Biochemist: A proline sits within a helix at this site, offering a nonpolar ring next to a strand and a loop. The target is a fluoroacetyl-CoA-specific thioesterase-like domain-containing protein from Comamonadaceae, and its partner is an 83-residue minibinder.

Target: MSTSEPLLQSGAQVAIDQTVTPGDLASEYAVTSGENYPSVLATPAMLALLERACAQLLQPLLKPDQLSVGAAVEITHTAPTAVGETVRAEARFSHLDGRLYWFDVTVRDAAGLIGQGRHARAIVSQTMVSVRAETRRAAPPVPAPATF

Starting binder: SMKIELLRYDKDGNLRLTVHAEVDDDGDITFLEIELADGEITTMIGTAKEIKDEFEKYIDGDDLEEQVKEFLIRFLAPFFANV

Co-folded model of the target and the binder:
Amino acid sequence: MSTSEPLLQSGAQVAIDQTVTPGDLASEYAVTSGENYPSVLATPAMLALLERACAQLLQPLLKPDQLSVGAAVEITHTAPTAVGETVRAEARFSHLDGRLYWFDVTVRDAAGLIGQGRHARAIVSQTMVSVRAETRRAAPPVPAPATF
Amino acid sequence: SMKIELLRYDKDGNLRLTVHAEVDDDGDITFLEIELADGEITTMIGTAKEIKDEFEKYIDGDDLEEQVKEFLIRFLAPFFANV
Repeated sequence: MSTSEPLLQSGAQVAIDQTVTPGDLASEYAVTSGENYPSVLATPAMLALLERACAQLLQPLLKPDQLSVGAAVEITHTAPTAVGETVRAEARFSHLDGRLYWFDVTVRDAAGLIGQGRHARAIVSQTMVSVRAETRRAAPPVPAPATF
Repeated sequence: SMKIELLRYDKDGNLRLTVHAEVDDDGDITFLEIELADGEITTMIGTAKEIKDEFEKYIDGDDLEEQVKEFLIRFLAPFFANV
């Protein structure tokens, strides 16, 4: 038995409750006059909440010059939520696969489950992210990989 | 506003730490509550500066294990970044 009750890495989960605002609605994503989307919680806004929950779980692992970045998203969004309703996003660390931290995620509103899936994040150097973005901007295009 | 709940378990599946935080629409923390495995609950309410000051006193207390102190400081760092 450990000498103190240590906080186990695989034993952590985070929940974030947030009220849906007008800025979170799918209708806010319309750009041209011909686009119409419903006035309910947008899938990208739900994803952002899930990413924030996962990032919060990684916060204790970050060195001062590090941050986490999203690397994979596998989610479904299966029910609409109106403005003014509260949604609860939950994230639980699943496992490390190479350099990817995988999380199991769910989102619920008062009526039940509205989304679920998996998300992967990597811990990276803040400086190296900026350098890599600049390097990619300056480089010639790379031919697309062959498709199956 | 946003409400955050952290639950932390040990290797045997026992809940060892619960943290609740609330953040207003301006991104300022307005509520922080920490519950330890023994059931001791500490609740901090106020402005972000007041909560930061109370949290620093809480962390300096003799009752907390160093691993718990480090975890809490790192987990909550985003809430105090601009305070």

How do they meet?

Structural biologist: The binder's first strand pairs with a target strand, backbone to backbone, at Gln13, Ala15 and Asp17. The binder's second helix lies against the target helix bearing Gln56, Gln59 and that proline, Pro60. Every structure and effect here is computed, so each is plausible but untested by experiment.

Biochemist: What happens when the binder's Tyr9 changes to Pro?

Structural biologist: The mutation is predicted to be harmless, with no real gain. Tyr9, on the first strand, only grazes the target's Gly11 and Gln13, while proline rests against Gly11. The aromatic ring seems to contribute little. The starting design remains the running best.

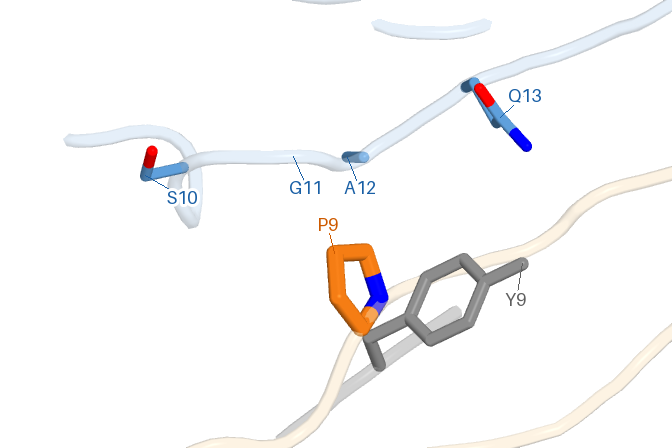
Tyr9 to Pro near the target's Gly11 and Gln13, with the old side chain gray, the new one orange and target residues blue. Throughout, dashed lines are the polar contacts of just the one model drawn; some don't hold up in repeat predictions, and the text doesn't count them.

Biochemist: And Phe75 to Tyr?

Structural biologist: It ranks far worse and is dropped. Phe75, on the second helix, lies against the target's Val14, Gln56 and Pro60. With tyrosine, no reliable complex emerges. The added hydroxyl may lack room or a hydrogen-bond partner in these largely nonpolar surroundings.

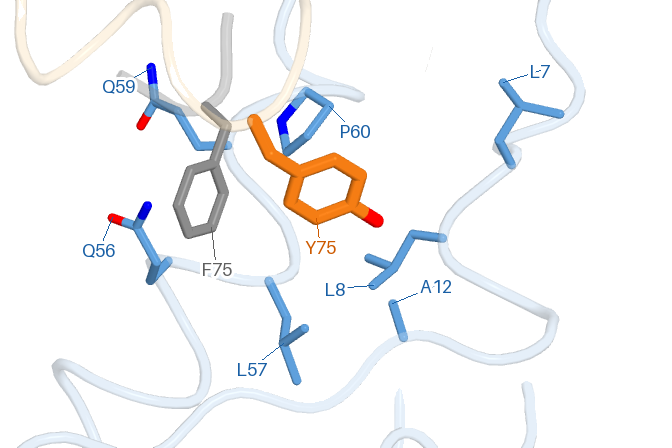
Phe75 to Tyr beside the target's Gln56, Leu57 and Pro60.

Biochemist: What about Arg8 to Met?

Structural biologist: Predicted affinity increases greatly, making this the running best. Arg8, on the first strand, hydrogen-bonds to the backbone of the target's Leu7 and touches Leu7, Leu8 and Ala12. Methionine keeps only the Leu7 packing. Elsewhere, the binder's Phe79 meets the target's Gln56, and its Ile4 leaves Ile16. The contacts alone don't explain the gain, but an uncharged side chain probably suits this greasy patch, where arginine would pay to shed its water.

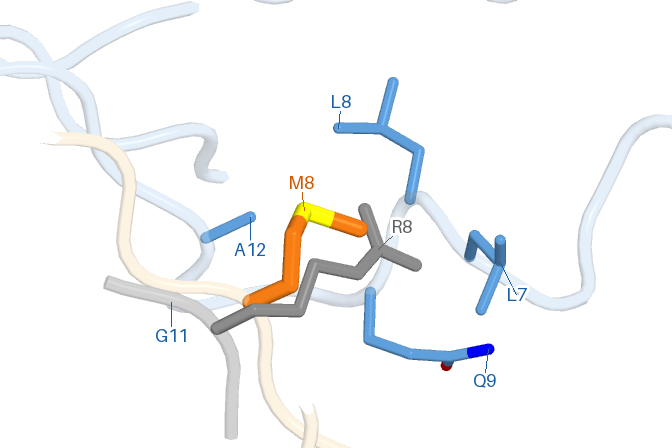
Arg8 to Met near the target's Leu7, Leu8 and Ala12.

Biochemist: How does a mutant combining Arg74 to Met, Pro78 to Arg and Phe79 to Tyr fare?

Structural biologist: It is predicted to be very harmful, so we keep the Met8 design. There, all three positions lie on the second helix: Arg74 rests on the target's Pro60 and hydrogen-bonds to its backbone, Pro78 touches Gln59, and Phe79 touches Gln56. Methionine cannot donate arginine's side-chain hydrogen bond, but the mutant has no trustworthy pose, and no single mutation can be blamed.

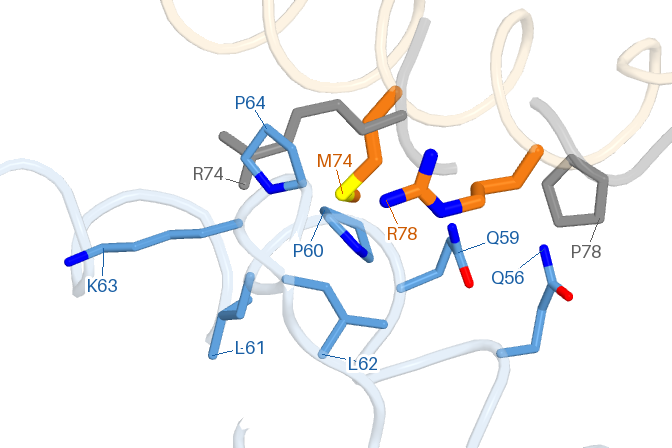
Arg74 to Met and Pro78 to Arg, overlaid on the earlier pose near the target's Gln59 and Pro60.

Biochemist: What does Glu5 to Trp do?

Structural biologist: It is predicted to diminish binding sharply and is set aside. Glu5, in the middle of the paired strand, bonds backbone to backbone with the target's Ala15 and forms a salt bridge with Arg88. Tryptophan preserves the pairing and spreads over Ala15, Asp17 and Arg88. That extra surface apparently cannot replace the charge pair.

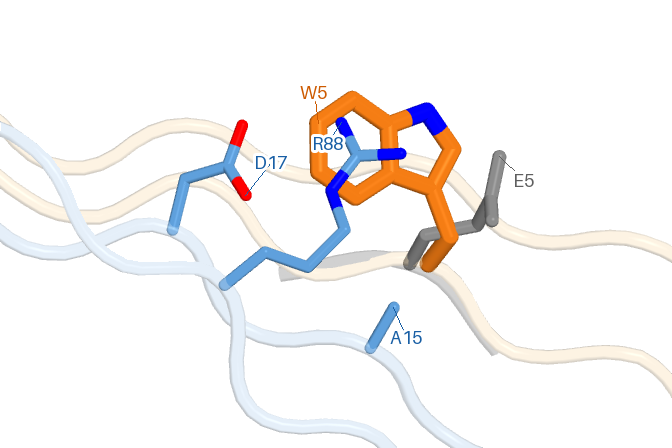
Glu5 to Trp beside the target's Ala15, Asp17 and Arg88.

Biochemist: And Met2 to Glu?

Structural biologist: This mutant ranks better and becomes the running best, carrying Glu2 and Met8. Met2, at the start of the strand, leans on the target's Ile16 and Arg52. Glutamate still touches Ile16, but now forms a salt bridge with Arg52 and a hydrogen bond with Gln18. Matching these polar partners seems to outweigh the loss of Phe79's packing and Phe75's backbone hydrogen bond, both involving the target's Gln56.

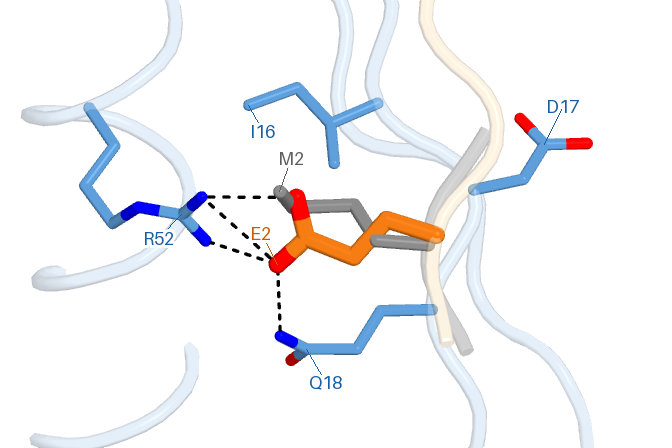
Met2 to Glu near the target's Ile16, Gln18 and Arg52.

Biochemist: What follows from Pro78 to Leu?

Structural biologist: Predicted affinity decreases, so proline stays. Pro78 touches the target's Gln59, while leucine reaches Gln56 as well, and the binder's Tyr9 picks up Ala12. Added contact doesn't account for the decline. Perhaps proline shapes this part of the helix, or leucine is a poor match for polar glutamines.

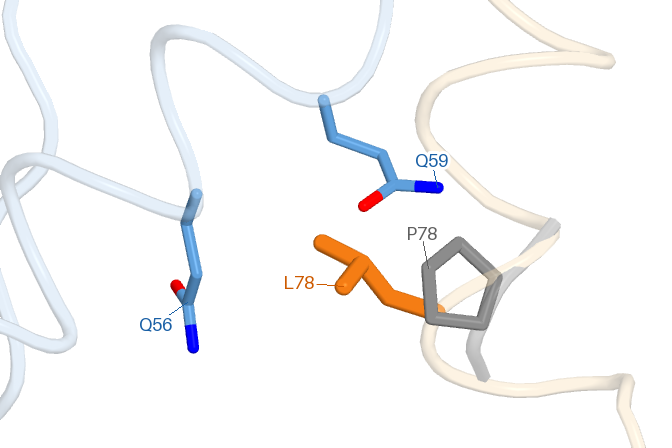
Pro78 to Leu beside the target's Gln56 and Gln59.

Biochemist: How about Arg74 to Phe?

Structural biologist: It ranks much worse and is not kept. In the running best, Arg74 lies on the target's Pro60 and hydrogen-bonds to the backbone of Pro60 and Leu62. Phenylalanine touches Pro60 and Leu61 but cannot make those bonds. The binder shifts: Tyr9 gains a backbone bond to the target's Gly11, but Phe71 trades Pro60 for Ala12, Phe75 leaves Val14, and Glu2 loses its bond to Gln18. Arginine likely anchors the helix by gripping the carbonyls where the target's helix ends.

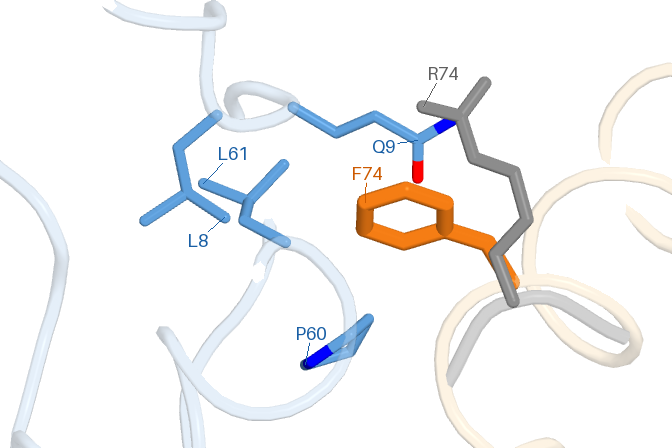
Arg74 to Phe near the target's Pro60 and Leu61, with the old binder overlaid on the new pose.

Biochemist: What about Glu5 to Pro?

Structural biologist: The mutation is predicted to be severely harmful, and we discard it. No dependable pose is found. Proline has no charge to offer the target's Arg88, and it lacks the backbone NH used in strand pairing, so it may also disrupt the link to Ala15.

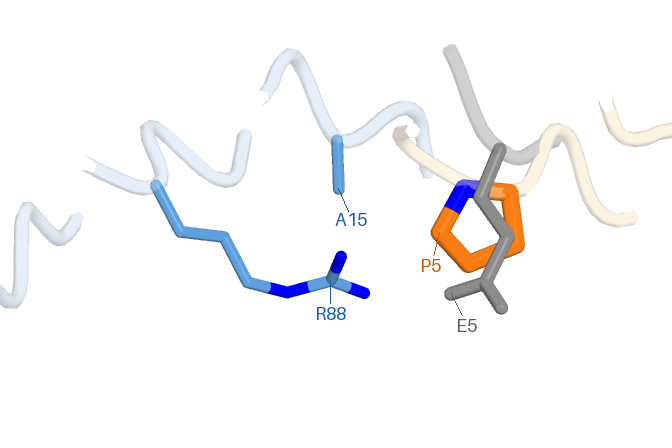
Glu5 to Pro, overlaid on the earlier pose beside the target's Ala15 and Arg88.

Biochemist: And Leu6 to Ile?

Structural biologist: Predicted affinity decreases steeply, so leucine is retained. Leu6 sits against the target's Val14, whereas isoleucine only brushes Gln13 and Val14. The binder's Leu7 also loses its packing on Gln13, though Ile4 regains Ile16. The two side chains are isomers, which suggests that branching next to the backbone fits poorly here.

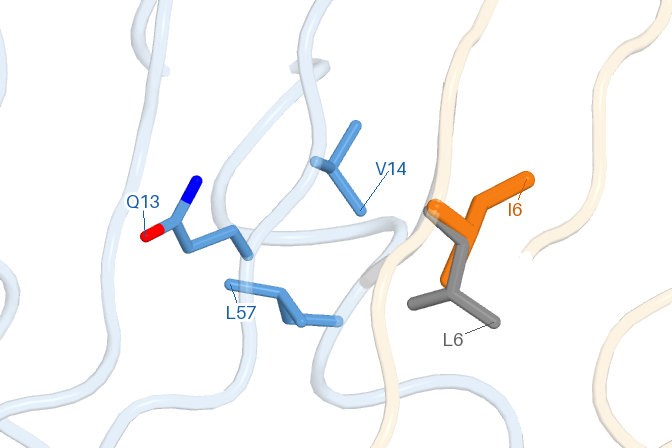
Leu6 to Ile near the target's Gln13, Val14 and Leu57.

Biochemist: What is the outcome of Glu5 to Thr?

Structural biologist: It ranks far worse, leaving the running best unchanged. Threonine is comfortable in strands and keeps the backbone bond to the target's Ala15, but the salt bridge to Arg88 disappears. Tryptophan, proline and threonine all remove the negative charge, which points to that charge as what this position needs.

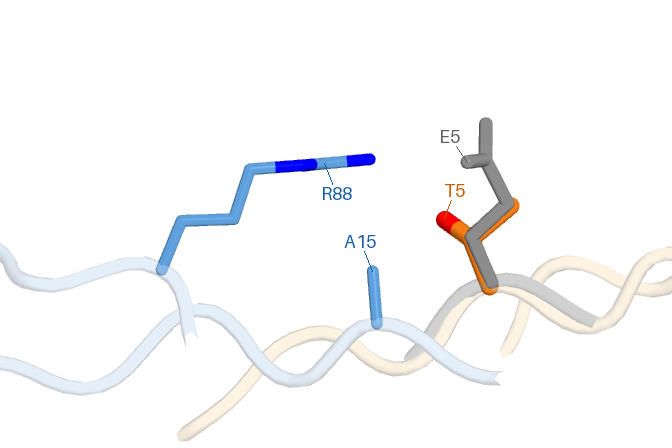
Glu5 to Thr beside the target's Ala15 and Arg88.

Biochemist: How does Lys3 to Trp fare?

Structural biologist: It is predicted to diminish binding greatly, and lysine stays. Both residues pair through their backbone with the target's Asp17. Tryptophan also lies against Asp17, while the binder's Tyr9 loses touch with Gly11. The contacts give no clear cause. A positive side chain may suit the acidic neighbour better than a bulky ring, although lysine shows no salt bridge there.

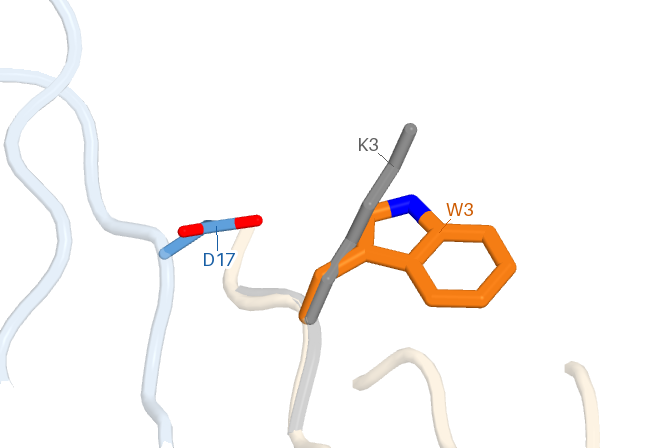
Lys3 to Trp beside the target's Asp17.

Biochemist: What about Ser1 to Pro, Glu2 to Tyr and Leu7 to Gln together?

Structural biologist: The combination is predicted to be harmful and is not carried forward. The binder's first residue hardly meets the target either way. Tyr2 rests on the target's Ile16 and Gln18, without glutamate's hydrogen bond to Gln18 or salt bridge to Arg52. Gln7 stays paired with Gln13, exchanging leucine's packing for a hydrogen bond. New backbone bonds elsewhere, to the target's Gly11 and Gln56, evidently don't compensate. Losing the salt bridge is a plausible cause, but the effects cannot be separated.

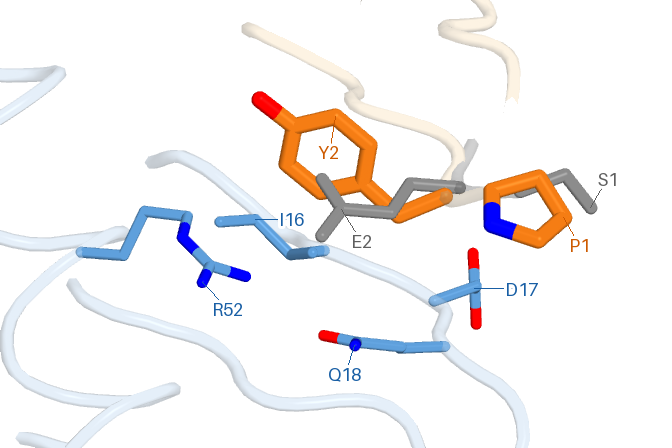
Glu2 to Tyr and Ser1 to Pro near the target's Ile16, Gln18 and Arg52.

Biochemist: And Arg74 to Tyr?

Structural biologist: Predicted affinity decreases drastically, so arginine stays. The mutant yields no credible complex. Tyrosine can donate a hydrogen bond, but its rigid ring and hydroxyl probably cannot reproduce arginine's hold on the backbone of the target's Pro60 and Leu62.

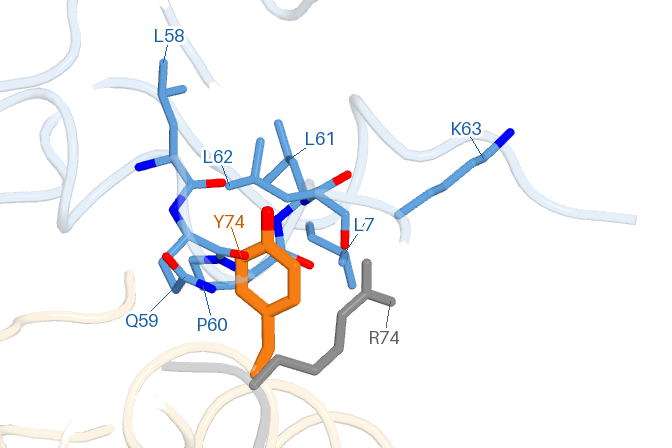
Arg74 to Tyr, overlaid on the earlier pose near the target's Pro60, Leu61 and Leu62.

Biochemist: What if Arg74 to Tyr comes with Glu2 to Trp and Tyr9 to Met?

Structural biologist: That mutant ranks far worse and is dropped. Its placement is too uncertain to assign contacts. It removes the side chains that meet the target's Arg52 and Gly11, along with the one holding the Pro60 backbone. Since Tyr74 alone is enough to unsettle the complex, we learn little about the other mutations.

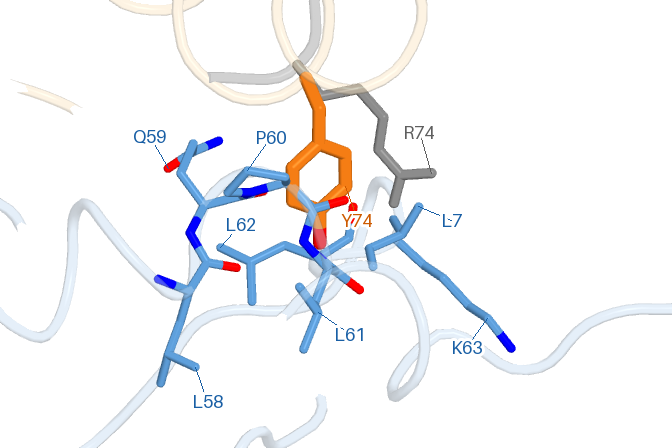
Arg74 to Tyr from the combined mutant, overlaid on the earlier pose near the target's Pro60 and Leu62.

Biochemist: What does the binder's Leu7 to Arg do?

Structural biologist: It is predicted to be strongly harmful, so we keep leucine. Both residues pair with the target's Gln13 and lie against it, though in the mutant the binder's Phe75 loses Val14. The local contacts don't explain so large a change. A long, charged side chain may subtly disturb how the binder sits.

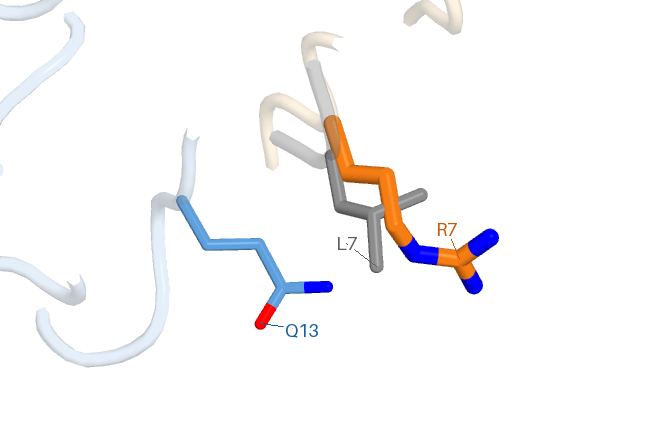
Leu7 to Arg beside the target's Gln13.

Biochemist: How about Met8 to Trp, Tyr9 to Pro and Phe71 to Val?

Structural biologist: Together they are predicted to boost binding, and this becomes the running best. By now Met8 only skims the target's Leu7, whereas tryptophan nestles against Leu8, Leu57, Pro60 and Leu61. Pro9 keeps tyrosine's contact with Gly11 and adds Ala12. Val71, on the second helix, touches Pro60 as phenylalanine does. Elsewhere, the binder's Ile4 regains Ile16, Leu6 and Phe75 leave Val14, and Arg74 loses its bond to Leu62 while gaining a backbone bond with Gln59. Tryptophan may fill a hydrophobic patch, with the smaller valine making room, but neither is tested alone, and Pro9 by itself is neutral in the starting design.

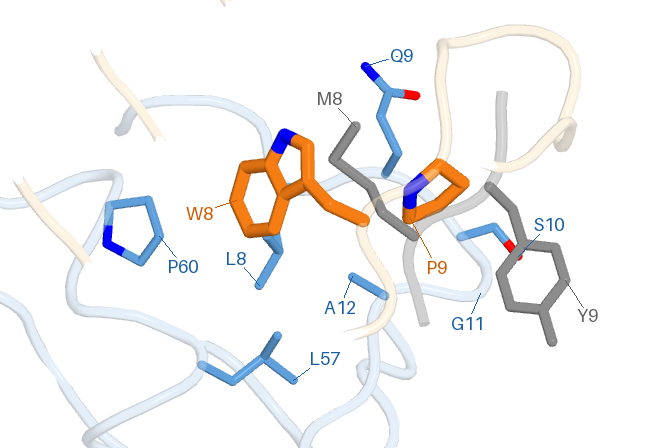
Met8 to Trp and Tyr9 to Pro near the target's Leu8, Gly11, Ala12, Leu57 and Pro60.

Biochemist: Which design is best overall?

Structural biologist: That one, carrying Glu2, Trp8, Pro9 and Val71. It ranks far better than the start, and its interface is predicted with confidence.

Final binder: SEKIELLWPDKDGNLRLTVHAEVDDDGDITFLEIELADGEITTMIGTAKEIKDEFEKYIDGDDLEEQVKEVLIRFLAPFFANV

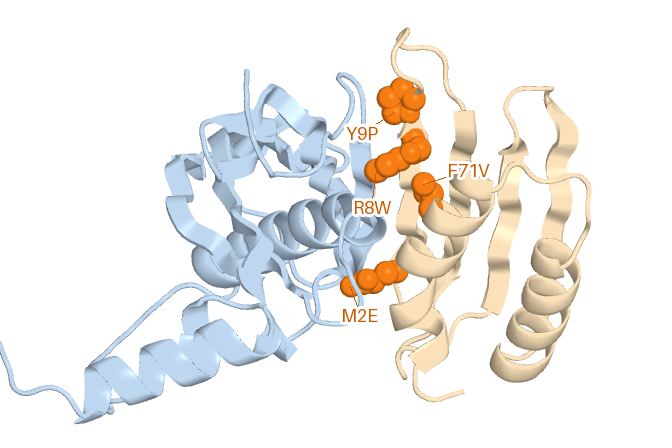
The final complex, with the target pale blue, the binder pale orange and side chains that differ from the start as orange spheres.

Biochemist: So what does this target want from a binder?

Structural biologist: The predictions favor a strand paired through binder positions 3, 5 and 7 with the target's Asp17, Ala15 and Gln13. Along it, they favor glutamates at positions 2 and 5, facing the target's Arg52 and Arg88, with lysine at 3 and leucines at 6 and 7. Position 8 does best as an uncharged, hydrophobic residue, with tryptophan reaching the target's leucines and Pro60 when accompanied by Pro9 and Val71. On the binder's helix, they favor Arg74 for bonding to the target backbone around Pro60, Phe75 for packing on Pro60 and Gln56, and Pro78 against Gln59.

They argue against removing the charge at 5, aromatic rings at 3 or 74, isoleucine at 6, arginine at 7 or 8, a hydroxyl on the ring at 75, and leucine at 78. Extra contact alone is a poor guide, and the modelled gains come with side chains whose charge and shape match the surface they face.